# Tuning a minibinder against a phosphate-binding protein

The target is a phosphate ABC transporter substrate-binding protein from Burkholderiales, possibly one domain of it: MKKQMIATTLLLVASYTLTIADAQAEIVLVVNKANTQKLSDEQVTEIFLGKSKAFPNGAKAVPVMVDFKVDGLDAFLSARFGKSISQYRSYWSRLMFSGEGVPPQTYGSAKDVIDLVGRNPDLIGIADSSMVNDSVRVLMR

The starting design is an 88-residue minibinder: GLAAFAKLFAEKIRKIGKSKDSSKIRKFQRKFKEKFKDFQDAINDIADDDDDDDGDDDDDDLDDDIIEFIWDFAQEFLDMIREFLQEQ

The site on the target comprises a helix running through Y88 to S98, the following loop from G99 to Y107, and nearby F68. The binder meets it mainly with helices 1 and 3. Mutations always refer to the binder, and the starting design is the first running best. All structures and binding effects here are model predictions, so experiments might show otherwise.

## 1. G1V + D60E

Q: G1 makes a backbone hydrogen bond with target F97, and D60 makes one with target R94. What do larger residues do here?

A: They are expected to reduce affinity sharply, and the mutant has no reliable pose. Valine may restrict the backbone at the binder's tip, though either mutation could be responsible.

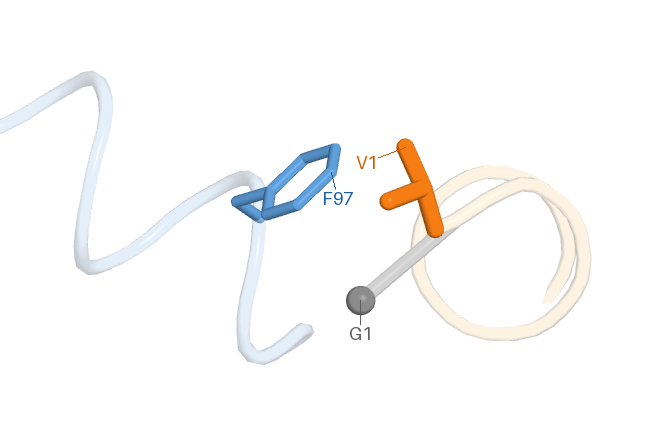
G1V beside target F97, overlaid on the earlier pose, with the old side chain gray, the new one orange and target residues blue. The close-ups each come from a single predicted structure, whose polar contacts are dashed; the text follows the consensus of the predictions, so the two can differ.

## 2. F5L + F9Y

Q: In helix 1, F5 rests on target M96 and F97, while F9 grazes M96. What if one loses its ring and the other gains a hydroxyl?

A: A large drop in affinity is expected, with no dependable placement. The polar hydroxyl may suit this greasy surface poorly.

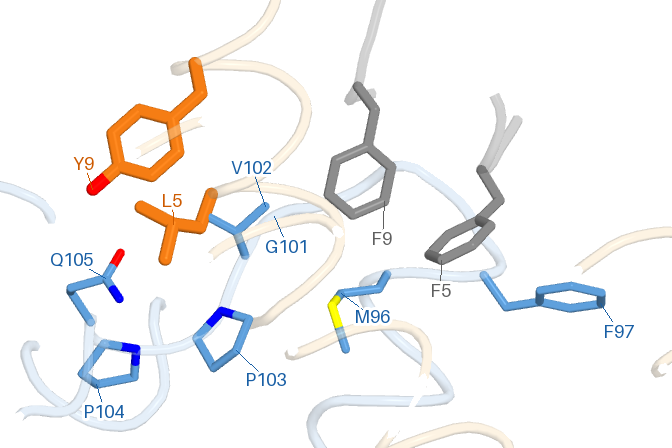
F5L + F9Y overlaid on the earlier pose, near target M96, F97 and V102.

## 3. L8R + K12F

Q: L8 lies against target M96, G99, G101 and V102, and K12 touches V102. What happens when the positive charge moves to position 8 and a ring takes 12?

A: This is expected to reduce affinity greatly. No convincing complex forms, perhaps because arginine brings charge into a snug, nonpolar spot.

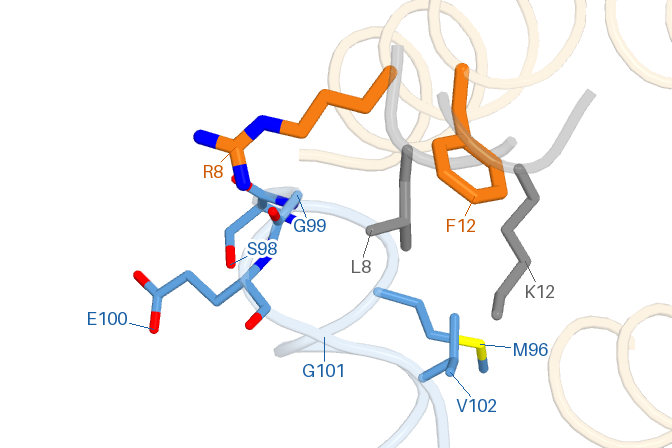
L8R + K12F overlaid on the earlier pose, near target M96 and loop residues G99 to V102.

## 4. W71L + R82W

Q: In helix 3, W71 nestles among target F68, Y88, R89, W92 and P103. R82 touches target Y107 and hydrogen-bonds to the T106 backbone. How do leucine and tryptophan fare?

A: Predicted affinity falls steeply, and the pose becomes uncertain. Leucine probably underfills the aromatic pocket, although R82W may contribute.

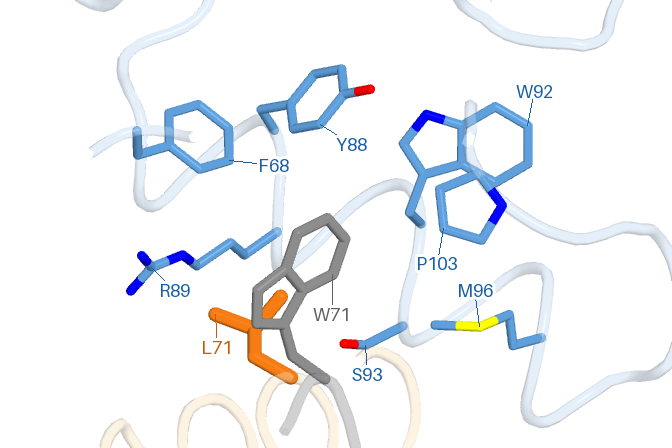
W71L overlaid on the earlier pose, among target F68, Y88, R89, W92 and P103.

## 5. D61Q + Q75P

Q: D61 forms a salt bridge with target R94, and Q75 hydrogen-bonds to target T106. What follows from replacing both?

A: The pair is expected to reduce affinity sharply, leaving no trustworthy pose. Proline is the likelier cause, since it disrupts helices and cannot donate glutamine's hydrogen bond.

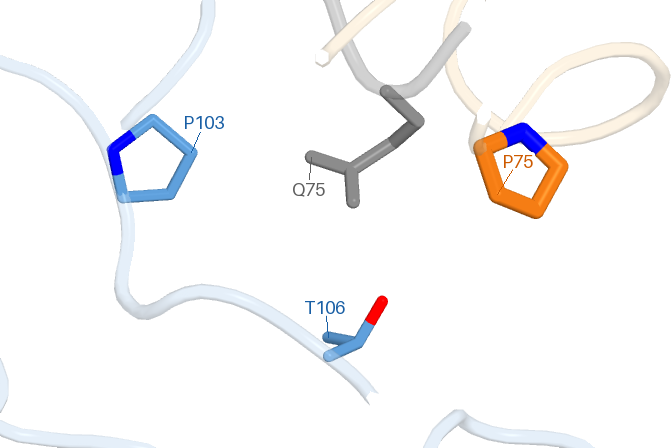
Q75P with target P103 and T106.

## 6. F5Y + I70L

Q: F5 contacts target M96 and F97, and I70 contacts target S93 and F97. What do two conservative swaps do?

A: They are expected to reduce affinity. L70 keeps its partners, but Y5 loses F97 and the binder shifts, breaking A4's contact with target S98 and D61's salt bridge. The added hydroxyl may fit badly.

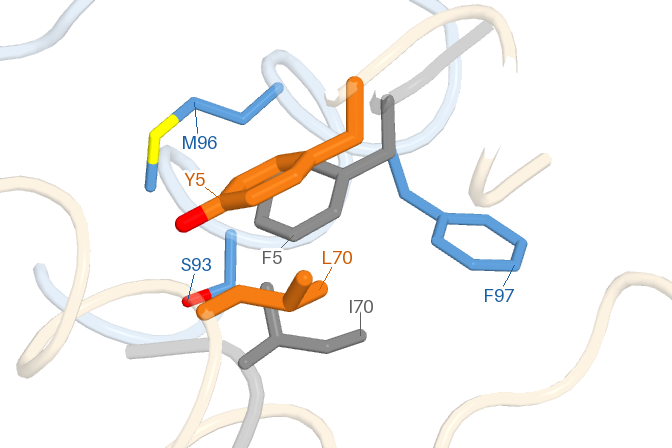
F5Y + I70L with target S93, M96 and F97.

## 7. L2M + L78H

Q: L2 leans on target F97, and L78 on target P103. How do methionine and histidine compare with these leucines?

A: Expected affinity is far lower, and the binder finds no clear position. Polar histidine is plausibly a poor partner for the proline.

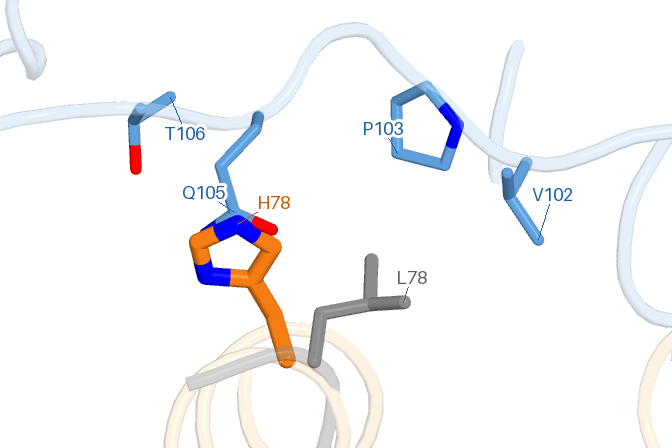
L78H overlaid on the earlier pose, near target V102, P103, Q105 and T106.

## 8. L2R + L62M

Q: L2 and L62 both touch target F97. What happens with longer side chains, one of them charged?

A: Affinity is expected to stay about the same, so the running best stands. R2 still reaches F97, M62 moves to target R94, and D61's salt bridge disappears. Position 2 seems tolerant, which points toward L78H in the previous mutant.

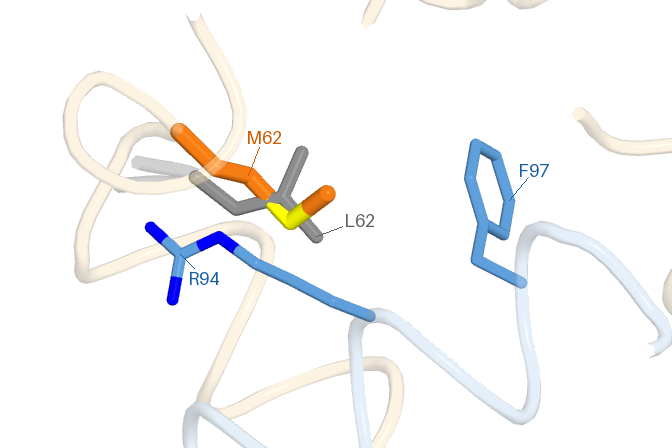
L62M with target R94 and F97.

## 9. W71Q + Q75T

Q: W71 fills the pocket beside target W92, and Q75 bonds to target T106. What do smaller polar residues offer?

A: They are expected to reduce affinity greatly, with no credible pose. Like leucine, glutamine lacks the ring that position 71 appears to need, and threonine may be too short to reach T106.

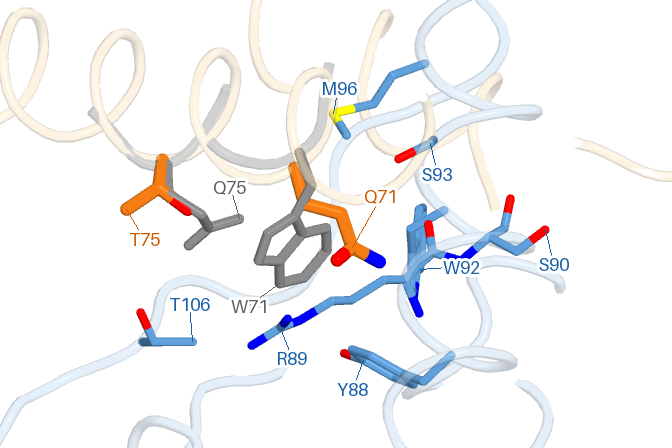
W71Q + Q75T overlaid on the earlier pose, near target Y88, R89, W92 and T106.

## 10. D60Y + A74L

Q: D60 has its backbone hydrogen bond with target R94, and A74 sits against target M96. What does extra bulk do?

A: A steep loss of affinity is predicted, without a settled pose. Leucine may crowd M96, but both mutants that alter D60 have fared badly, so the cause is ambiguous.

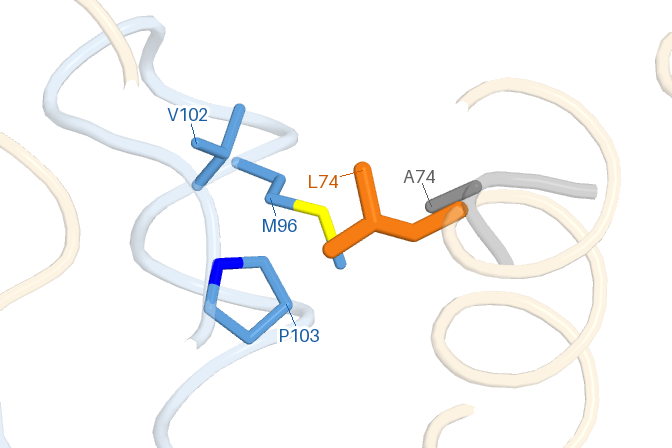
A74L overlaid on the earlier pose, near target M96, V102 and P103.

## 11. L8P + F9L

Q: L8 covers target M96 and the start of the loop, while F9 only brushes M96. How do proline and leucine perform?

A: The mutant is expected to reduce affinity sharply and cannot be placed with confidence. Proline probably distorts helix 1 while removing leucine's broad contact.

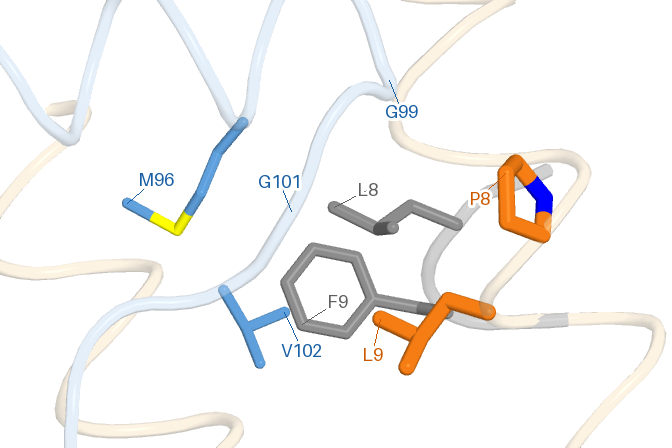
L8P + F9L overlaid on the earlier pose, near target M96, G99, G101 and V102.

## 12. I67D + W71Y

Q: I67 touches target S90 and makes a backbone hydrogen bond with target S93, while W71 occupies the aromatic pocket. What about an acid and a smaller ring?

A: The pair is expected to enhance affinity and becomes the running best. Y71 keeps all of tryptophan's partners, and D67 hydrogen-bonds to both serines. Binder E68 gains a salt bridge with target R89 and Q75 bonds to the target P104 backbone, while D61's bridge is lost. Aspartate likely suits this polar patch, though neither mutation is tested alone.

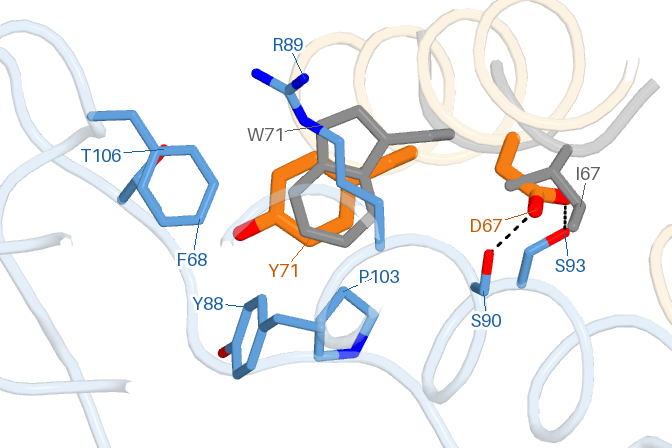
I67D + W71Y with target F68, Y88, R89, S90, S93 and P103.

## 13. A3R + R82E

Q: A3 has no lasting target contact, and R82 now just rests on target Y107. What if position 3 gains a charge and 82 reverses its own?

A: Little change in affinity is expected, and neither is kept. R3 stays unengaged, while E82 hydrogen-bonds to target Q105 and Y107. Such bonds may merely replace bonds to water.

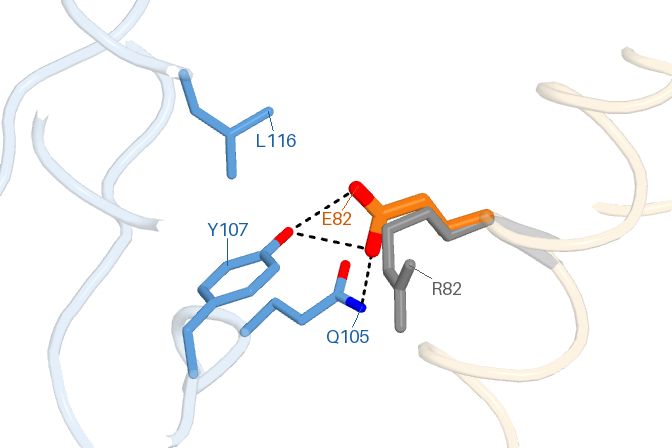
R82E with target Q105, Y107 and L116.

## 14. E68R + D79E

Q: Binder E68 pairs with target R89, and D79 hydrogen-bonds to target Q105. What comes of reversing one acid and lengthening the other?

A: Predicted affinity holds roughly level, and the running best stays. R68 touches R89 despite their like charges, E79 keeps its bond, and L78 loses a backbone bond to Q105. The salt bridge seems dispensable.

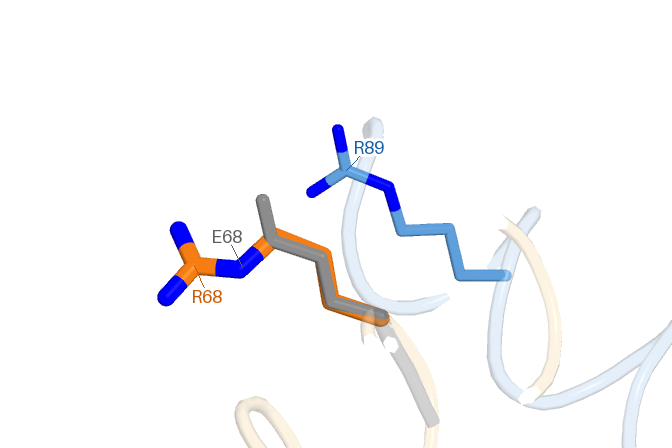
E68R beside target R89.

## 15. F5L + E68Q

Q: F5 sits on target M96 and F97, and E68 bridges to target R89. What do leucine and a neutral amide do?

A: They are expected to reduce affinity. L5 retains both partners and Q68 hydrogen-bonds to R89, so the contacts explain little. Since 68 tolerated arginine, a poorer fit of leucine is the likelier cause.

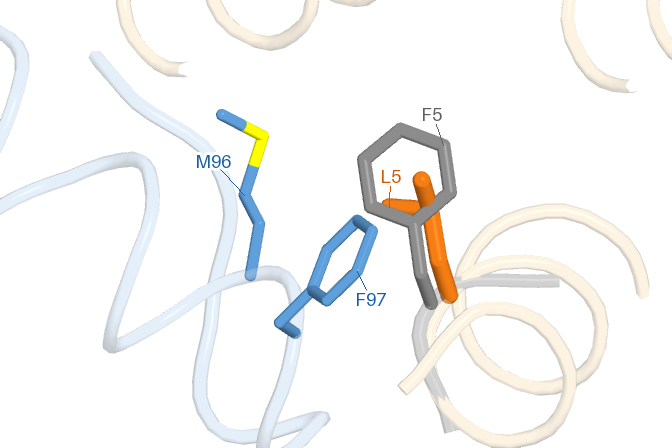
F5L with target M96 and F97.

## 16. E68R + A74R

Q: E68 faces target R89, and A74 faces target M96. What is the effect of two arginines?

A: Expected affinity plunges, and no reliable pose remains. E68R was tolerated earlier, which implicates A74R. As with leucine, there is probably too little room at 74.

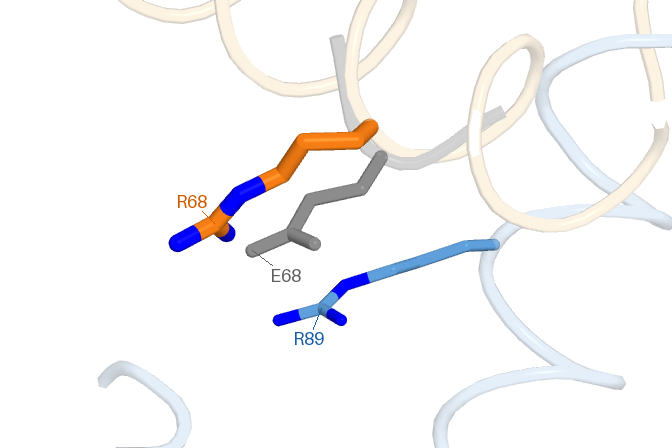
E68R overlaid on the earlier pose, beside target R89.

## 17. F5M + R82E

Q: F5 contacts target M96 and F97, and R82 contacts target Y107. How does methionine fare alongside the charge reversal?

A: This mutant is expected to enhance affinity, and both mutations join the running best. M5 keeps its partners, E82 bonds to target Q105 and Y107, and A74 reaches target P103. R82E made little difference alongside A3R, hinting that flexible, unbranched methionine fits better than a ring or leucine.

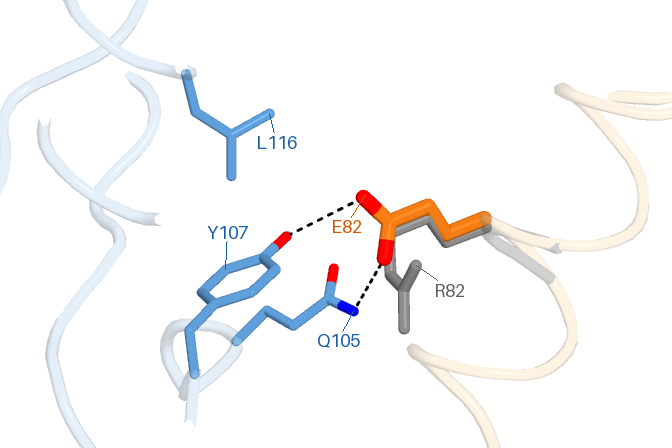
R82E with target Q105, Y107 and L116.

## 18. K12Y + A74G

Q: K12 touches target V102, and A74 touches target M96 and P103. What if the first becomes aromatic and the second loses its side chain?

A: The change is expected to enhance affinity, giving a new running best. Y12 lies on V102, while G74 only skims M96. L78 gains contact with V102 and P103, and Y71 adds a backbone hydrogen bond with target S93. Glycine may let helix 3 settle closer, though tyrosine could share the credit.

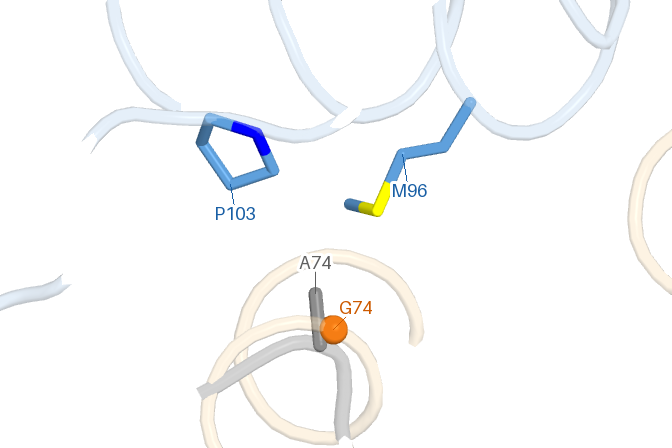
A74G with target M96 and P103.

## The resulting design

The best design overall carries F5M + K12Y + I67D + W71Y + A74G + R82E. Its modelled interface is confident, and its predicted affinity is far above that of the start.

Its sequence is: GLAAMAKLFAEYIRKIGKSKDSSKIRKFQRKFKEKFKDFQDAINDIADDDDDDDGDDDDDDLDDDIDEFIYDFGQEFLDMIEEFLQEQ

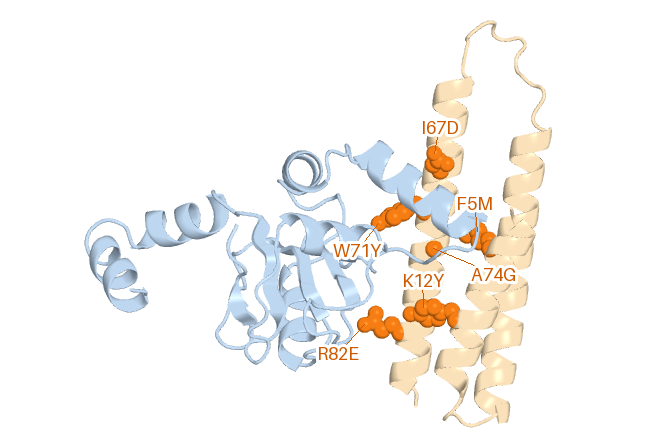
The final complex, with the target pale blue, the binder pale orange and side chains that differ from the start as orange spheres.

## What this target wants

The predictions favor a largely nonpolar cover over target M96, F97, V102 and P103, supplied by binder M5, L8, F9, Y12, I70 and L78. They also favor an aromatic ring at 71, in the pocket by target F68, Y88 and W92, and a very small residue at 74.

Around this core, they favor polar partners: D67 for target S90 and S93, and Q75, D79 and E82 for the target loop from P104 to Y107. Binder positions 2, 3, 62 and 68 look tolerant, and the salt bridges seem optional.

They disfavor proline within the helices, bulk at 74, loss of the ring at 71, leucine or tyrosine at 5, and charged or polar groups at 8 and 78. Because mutations come in pairs, each of these preferences remains an inference.